# Shaping a minibinder against a TfoX/Sxy family protein

Our target was a TfoX/Sxy family protein from Phaeodactylibacter sp., possibly just one domain of it.

Target sequence: MEKNTTFANRENYLNYILGQLSELDNFTFRKMIGGIGFFRDELMFGAIIGGKLRFRASAACAEQCGTTSYLFDEWARQSCEVPENVIEDKAVLKSWAERSIALLERGKERA

Starting binder, 64 residues: EDFWEELWRRFQRFAQAGNYRENARAFARQLKRELEKREGISESEKRIRIDWFMLLLIKLLEEQ

Folding the sequences together gives this model.
Amino acid sequence: MEKNTTFANRENYLNYILGQLSELDNFTFRKMIGGIGFFRDELMFGAIIGGKLRFRASAACAEQCGTTSYLFDEWARQSCEVPENVIEDKAVLKSWAERSIALLERGKERA
Amino acid sequence: EDFWEELWRRFQRFAQAGNYRENARAFARQLKRELEKREGISESEKRIRIDWFMLLLIKLLEEQ
Repeated sequence: MEKNTTFANRENYLNYILGQLSELDNFTFRKMIGGIGFFRDELMFGAIIGGKLRFRASAACAEQCGTTSYLFDEWARQSCEVPENVIEDKAVLKSWAERSIALLERGKERA
Repeated sequence: EDFWEELWRRFQRFAQAGNYRENARAFARQLKRELEKREGISESEKRIRIDWFMLLLIKLLEEQ
């Protein structure tokens, strides 16, 4: 089975992530220097950095990411790479994104 | 926007320094202070830029 070219794989990954997020309501994305940010309103809940999708603010995610989260105060609920098996399932991916958004909204530094 | 590119250039130099793990907290604090003092940028845009560079720092540190 021949693989697609590296060229096509990069474009497919971005489009794939956008397609897999299609069931998530009320989000936008923005090209950022060095990657892509994902937002609910103006709240950044995720990113593509280094070719990998990450979600912010999950307590389980922060625990999995280890000790670096304590270096940045309110960033203790930091981003973690989203597992491929989660990305492959639109409903599960939506659930992870909504959990991250809910935690960020509850834990806003201004609240 | 020259300021956004300026921040990116500073991050790239920080990432190349080799001892960035030990200095990450100081870099993050300096970046936040500079953004908080900046005029002509909305408070929401300041937060977005802070959050973005904190994500970049976390990724950089996780690769050690």

The site lay mostly on the target's strands. Met32, Met44, Ala47 and Ile49 formed a hydrophobic patch beside loop residue Ile33, with Arg30, Lys52, Arg54 and Arg56 supplying positive charge. The binder met this surface mainly through its third helix, and also reached the target's Leu71, Phe72 and Trp75.

Every structure and every verdict on binding came from computation, not measurement. All mutations were in the binder, each set made on the best design so far, which I'll call the template.

## Mutant 1

We began with Trp52 to Leu and Glu62 to His. This mutant's predicted binding fell far below the template's, with no reliable placement on the target. Trp52 had covered the hydrophobic patch and hydrogen-bonded to the backbone of target Ile33, while Glu62 had paired with target Arg54. Losing either could have mattered.

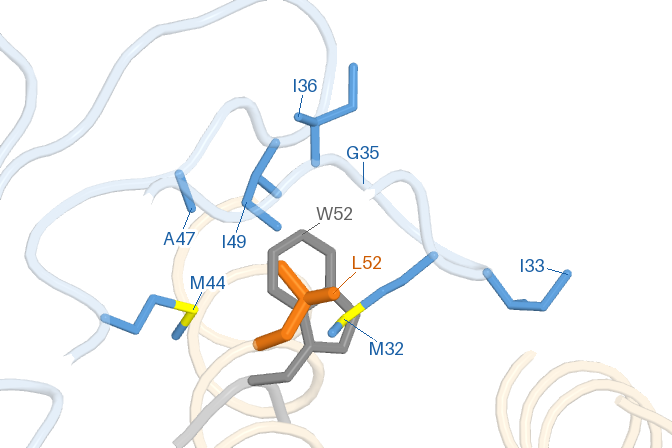
Trp52 to Leu near target Met32, Ile33, Met44 and Ile49, with the old side chain gray, the new one orange and target residues blue. In every panel, a dashed line is a polar contact in that particular model; the description keeps to bonds found in a majority of the models.

## Mutant 2

After Ala28 to Val and Lys59 to Asp, the binder was predicted to bind tighter. Val28, on helix 2, still rested against target Phe72. Asp59 kept lysine's contact with target Ile49 and added salt bridges to the target's Lys52 and Arg54. An acid plausibly suited those basic neighbors better, though valine may have contributed. This became the template.

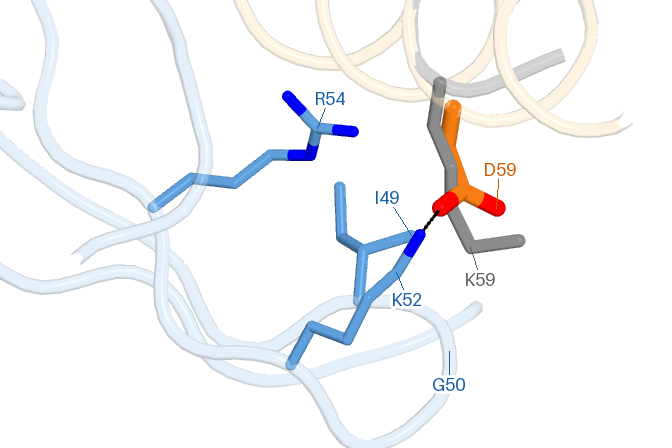
Lys59 to Asp beside target Ile49, Lys52 and Arg54.

## Mutant 3

Arg25 to Pro with Met54 to Phe appeared detrimental to predicted binding. Position 25, on helix 2, only brushed the target either way. Phe54 kept methionine's contact with target Trp75 but traded Phe72 for Ala76, while the binder's Val28 gained Trp75. These exchanges did not clearly explain the loss.

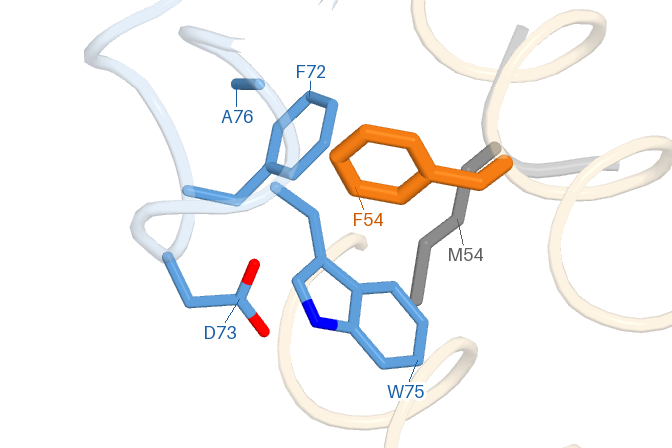
Met54 to Phe near target Phe72, Trp75 and Ala76.

## Mutant 4

With Asp59 to Asn and Glu62 to Arg, binding was expected to be weaker than the template's. Asn59 retained a hydrogen bond to target Arg54, but both acids' salt bridges were gone. Arg62 reached the backbone of target Ser79 while bringing positive charge close to Arg54. I inferred that this corner preferred acids.

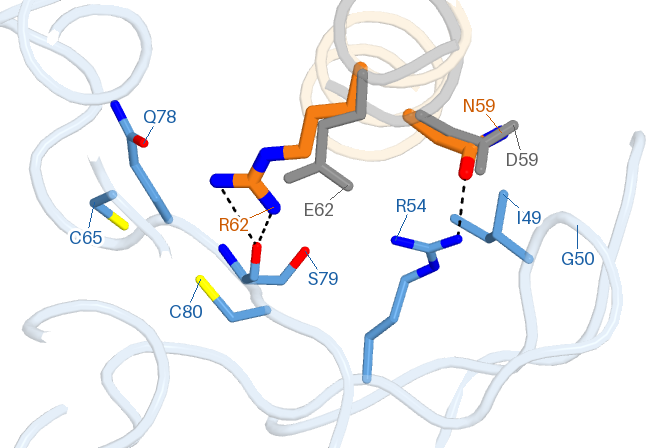
Glu62 to Arg and Asp59 to Asn near target Ile49, Arg54 and Ser79.

## Mutant 5

Against the template, Arg25 to Met, Asp51 to Glu and Trp52 to Ser lost heavily on predicted binding. No dependable complex emerged. Arg25 had been marginal, and glutamate preserved the charge that paired with target Arg56. My suspicion fell on serine, far too small to cover tryptophan's hydrophobic patch.

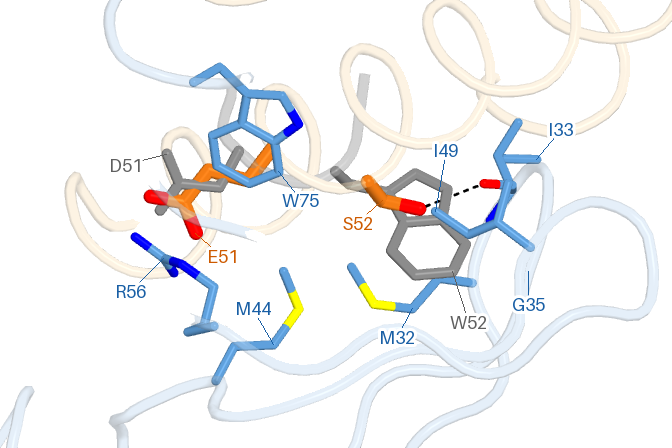
Trp52 to Ser and Asp51 to Glu near target Met32, Met44, Ile49 and Arg56.

## Mutant 6

Leu56 to Phe, Ile58 to Gln and Leu61 to Phe weakened predicted binding. Phe56 extended from target Ile49 to Ile33 and Gly34, and Phe61 stayed on target Leu71. But polar Gln58 gave up isoleucine's packing against target Phe72 and Trp75. The binder also shifted, so the cause was hard to assign.

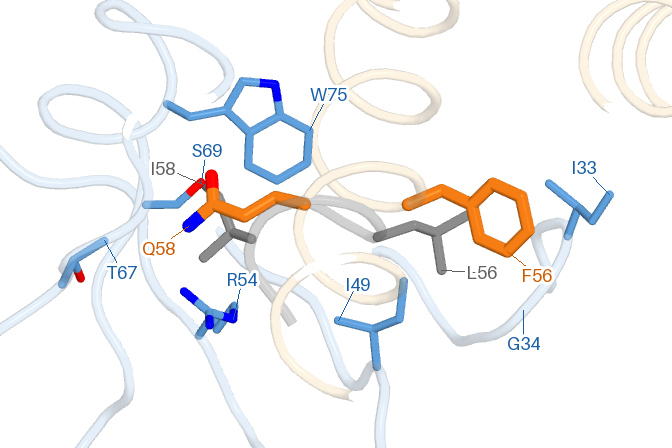
Ile58 to Gln and Leu56 to Phe near target Ile33, Ile49 and Trp75.

## Mutant 7

Next came Ser44 to Ile, Arg49 to Asp and Leu55 to Tyr, a mutant that underperformed the template in predicted binding. Ile44 lost serine's hydrogen bond to target Glu42. Asp49 removed a like charge near target Arg30 but found no partner. Tyr55 spread from target Met44 toward Arg54, Arg56 and Ser79, while the binder's Asp51 lost its packing against Arg56, perhaps through crowding.

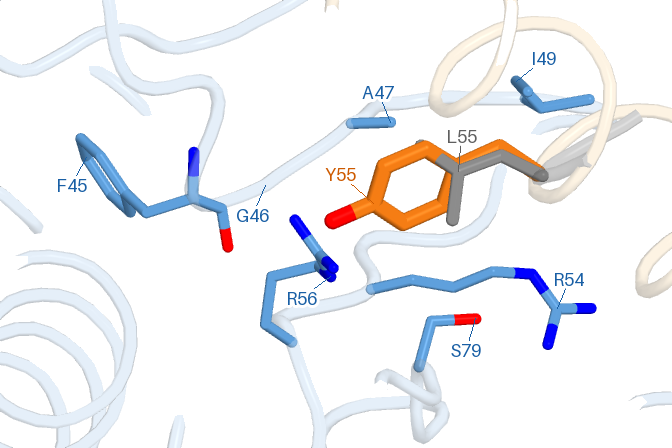
Leu55 to Tyr among target Ala47, Ile49, Arg54, Arg56 and Ser79.

## Mutant 8

After Arg21 to His and Leu55 to Ala, the binder was predicted to hold on more loosely. His21 settled against target Leu71, which arginine had only grazed. Alanine, however, lost leucine's contact with target Met44, probably leaving hydrophobic space unfilled.

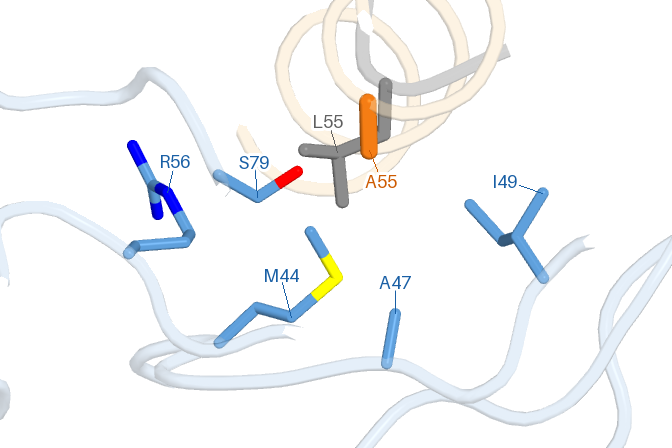
Leu55 to Ala near target Met44, Ile49 and Ser79.

## Mutant 9

Trp4 to Leu, Trp52 to Phe and Leu55 to Met appeared harmful to predicted binding. Position 4, on helix 1, merely skimmed target Ile33 in both forms. Phe52 covered much of the patch but lost the target's Ile33 and Ile36, including the backbone hydrogen bond. Met55 reached beyond target Met44 to Arg54, Arg56 and Ser79, with no net benefit.

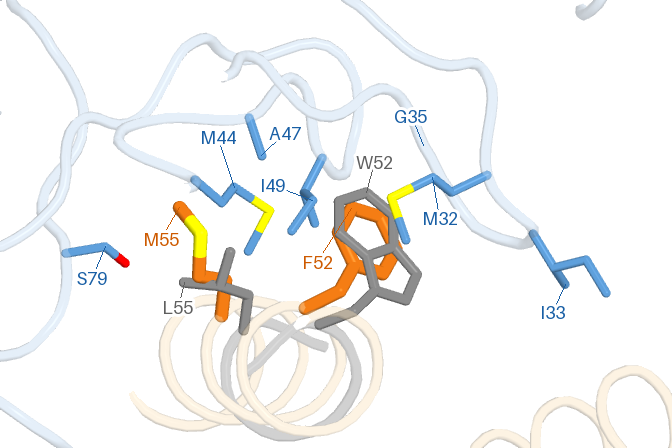
Trp52 to Phe and Leu55 to Met near target Met32, Ile33, Met44 and Ser79.

## Mutant 10

Arg49 to Phe with Leu57 to Arg was expected to bind far more weakly than the template. The binder could not be placed with confidence. Arg49 had sat near the like charge of target Arg30, and Leu57 against target Phe72. Putting charge into that hydrophobic contact may have been costly, though the mutations were not separated.

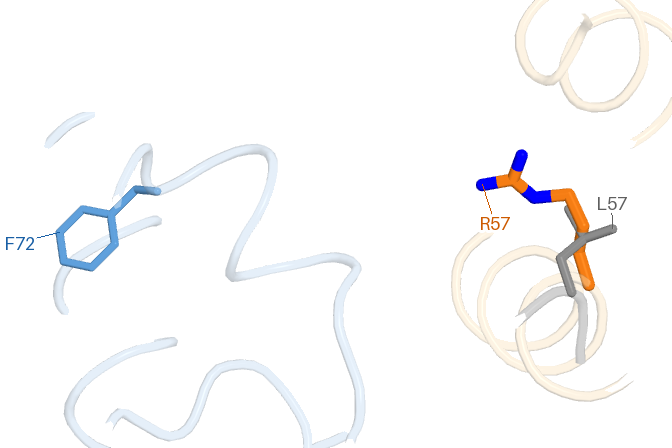
Leu57 to Arg beside target Phe72.

## Mutant 11

Against the template, Glu45 to Gln, Leu55 to Ile and Leu61 to Ser lost by a wide margin on computed binding. No trustworthy arrangement was found. Glutamine removed the charge that paired with target Arg30, isoleucine changed the shape facing target Met44, and serine withdrew hydrophobic bulk from target Leu71. Any of these could have contributed.

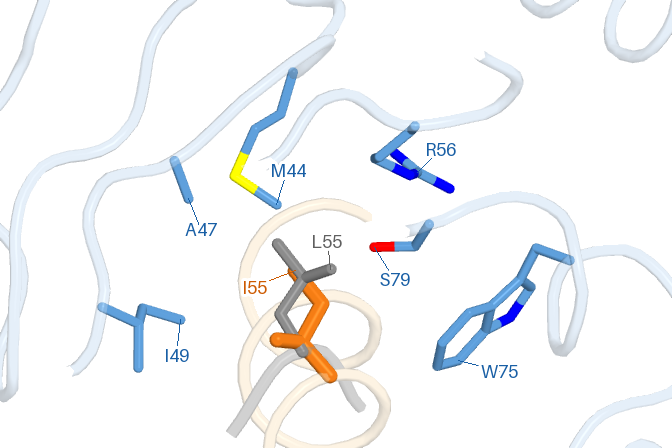
Leu55 to Ile, laid onto the template's pose, near target Met44, Ile49 and Arg56.

## Mutant 12

Glu5 to Ala and Ile58 to Lys reduced predicted binding. Ala5 largely let go of target Ile33. Lys58 left the target's Phe72 and Trp75 for Gln78 and Ser79, and the binder's Met54 also lost Phe72. As with glutamine earlier, a polar residue at 58 seemed a poor match for those aromatic rings.

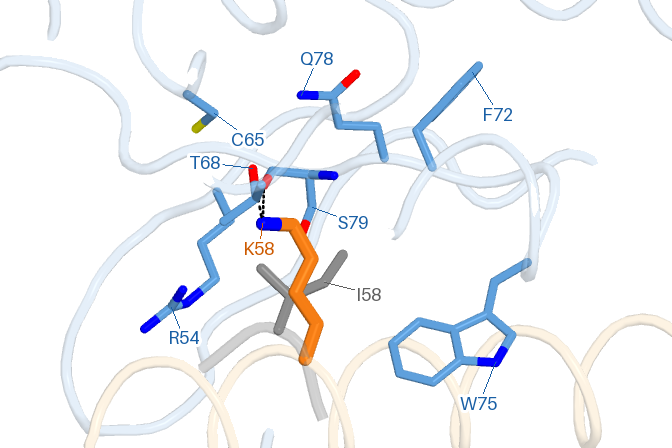
Ile58 to Lys near target Phe72, Trp75, Gln78 and Ser79.

## Mutant 13

The mutant carrying Arg25 to Pro and Trp52 to Phe roughly paralleled the template in predicted binding. Pro25 made no lasting contact. Phe52 lost the hydrogen bond to target Ile33 but covered most of the patch, suggesting that an aromatic ring mattered more than that bond. The template stayed.

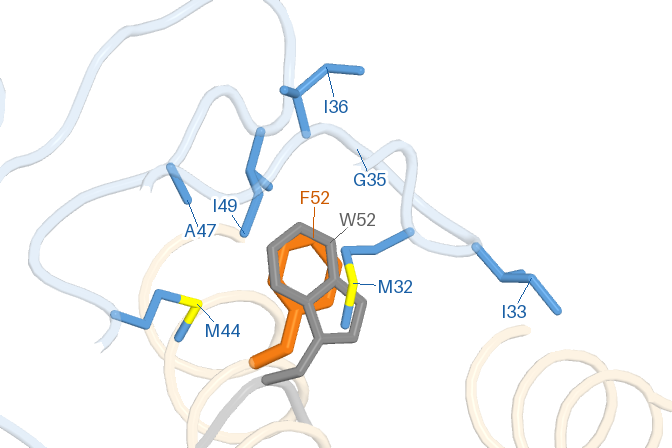
Trp52 to Phe among target Met32, Ile36, Met44 and Ile49.

## Mutant 14

After Trp8 to Tyr, Lys37 to Arg and Trp52 to Phe, the binder was predicted to bind about as before. Tyr8, on helix 1, kept target Ile33 and added Gly34, while position 37 remained out of contact. Phe52 again lay over the hydrophobic patch, apparently an adequate substitute. These mutations were not kept.

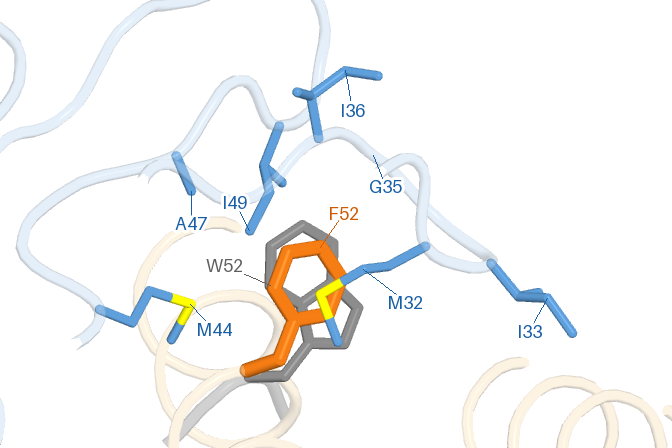
Trp52 to Phe near target Met32, Met44, Ala47 and Ile49.

## Mutant 15

Ser44 to Glu, Asp51 to Glu and Leu57 to Val appeared inconsequential for predicted binding. Glu51 preserved the salt bridge to target Arg56, and Val57 still touched target Phe72. Glu44 replaced a hydrogen bond to target Glu42 with a like-charge contact, which was either tolerated or offset. Again the template stayed.

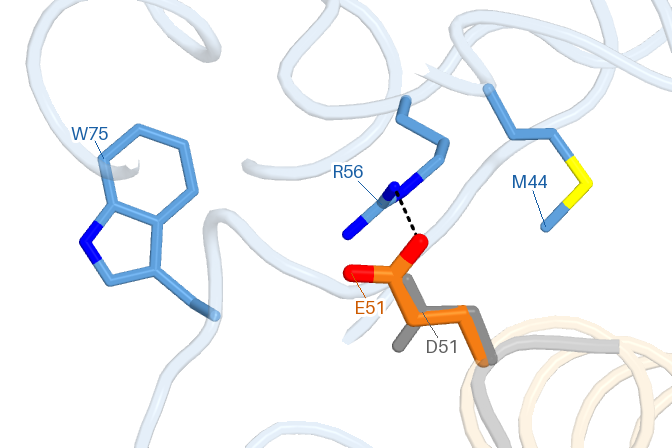
Asp51 to Glu near target Met44, Arg56 and Trp75.

## Mutant 16

With Arg21 to Ser, Ile48 to Lys and Leu56 to Ala, binding was expected to be much weaker. The modelled complex was unreliable. Arg21 had been peripheral, but Ile48 had leaned on target Phe39 and Leu56 on target Ile49. Charging one hydrophobic side chain while shrinking the other probably undermined helix 3's fit.

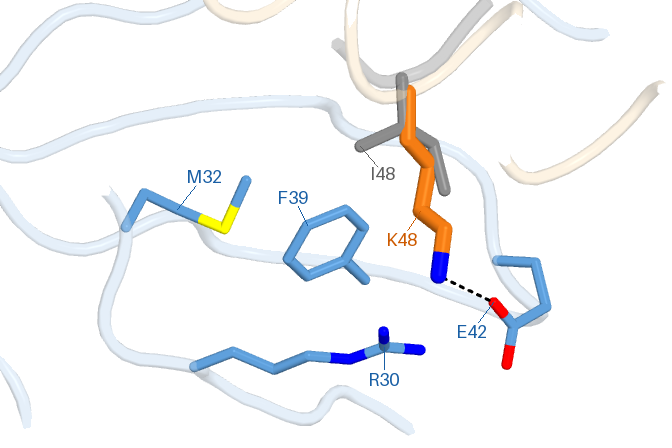
Ile48 to Lys near target Arg30, Phe39 and Glu42.

## Mutant 17

Against the template, Arg25 to His and Asp51 to Gly lost on predicted binding. His25 gained packing against target Phe72 and Trp75, but Gly51 gave up the salt bridge to target Arg56. That loss, perhaps compounded by glycine's tendency to loosen helices, seemed the likelier cause.

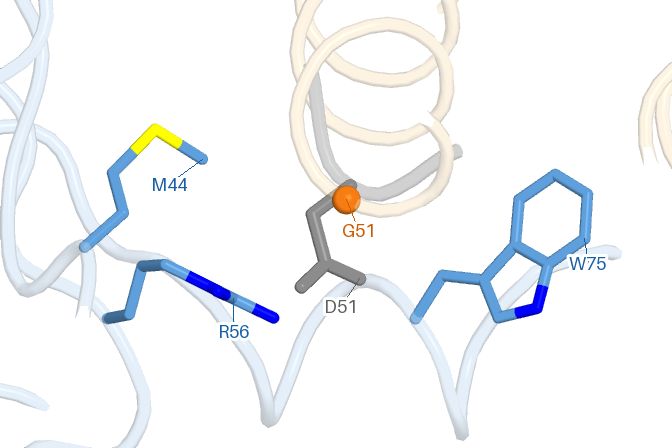
Asp51 to Gly near target Met44 and Arg56.

## Mutant 18

Ser44 to Thr, Asp51 to Glu and Met54 to Asp strengthened predicted binding. Thr44 rested against target Glu42 without serine's hydrogen bond, and Glu51 kept the bridge to target Arg56. Asp54 left the target's Phe72 and Trp75, while the binder's Leu31 gained target Ile33. Extra negative charge may have suited this basic site, but the contacts offered no clear explanation. This became the template.

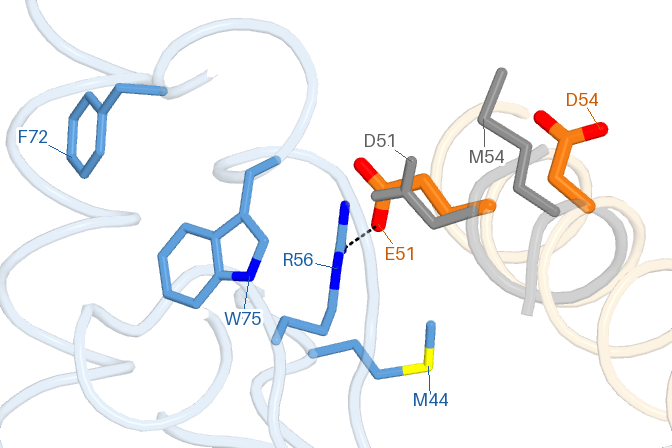
Asp51 to Glu and Met54 to Asp near target Arg56, Phe72 and Trp75.

## Mutant 19

The mutant combining Trp8 to Tyr, Trp52 to Phe and Leu55 to Met fell short of the template in predicted binding. Tyr8 kept its contacts, but Phe52 and the binder's Leu31 both lost target Ile33. Met55 moved from target Ile49 toward Met44, Arg56 and Ser79. Since Tyr8 and Phe52 had been tolerated on the previous template, I suspected methionine.

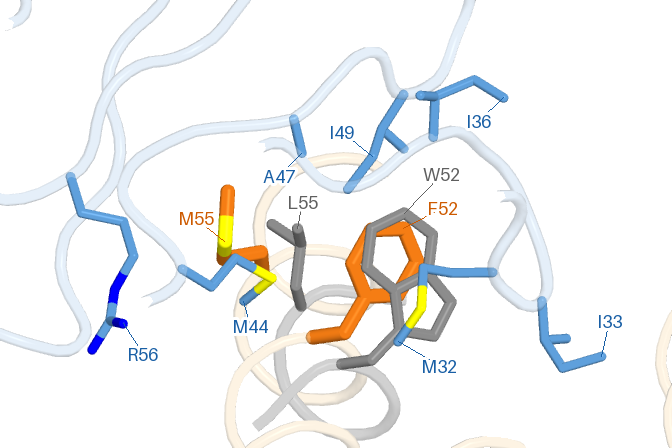
Trp52 to Phe and Leu55 to Met near target Ile33, Met44, Ile49 and Arg56.

## What this target wanted

The best design was mutant 18, carrying Ala28 to Val, Ser44 to Thr, Asp51 to Glu, Met54 to Asp and Lys59 to Asp. It had a confidently modelled interface and was predicted to bind far better than the starting binder.

Final binder: EDFWEELWRRFQRFAQAGNYRENARAFVRQLKRELEKREGISETEKRIRIEWFDLLLIDLLEEQ

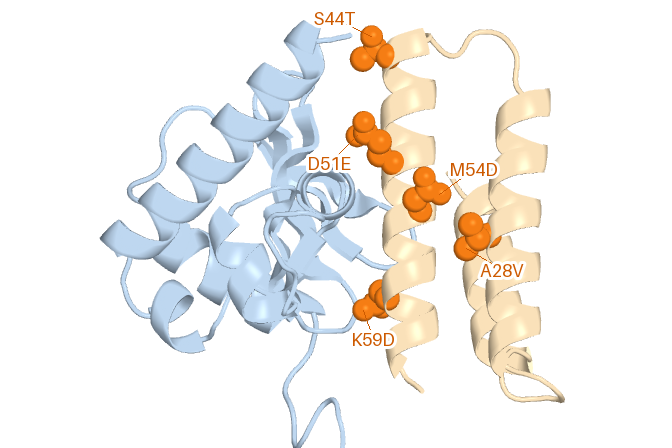
The final complex, with the target pale blue, the binder pale orange and side chains differing from the start as orange spheres.

Because mutations always came in groups, the lessons for single positions were inferences. The predictions favored a large aromatic at binder position 52 over the target's hydrophobic patch: tryptophan, with phenylalanine sometimes matching it. Around it they favored hydrophobic Ile48 against target Phe39, and Leu55 and Leu56 against target Ile49. Every mutant that replaced Leu55 fared worse. The binder's Trp4, Trp8 and Leu31 enclosed target Ile33.

The predictions also favored acids facing the target's arginines: Glu45 for Arg30, Asp or Glu at 51 for Arg56, and Glu62 for Arg54. Asp59 belonged near that basic corner, although the final model retained only its contact with target Ile49. Steady packing against target Phe72 and Trp75 was absent from that model, so it seemed dispensable.

What the predictions discouraged was a small residue at binder position 52, polar or charged replacements at 48, 57 and 58, and removing the acids or reversing their charge. Above all, they favored hydrophobic side chains that fitted the patch, bordered by negative charge, over side chains that simply touched more of the target.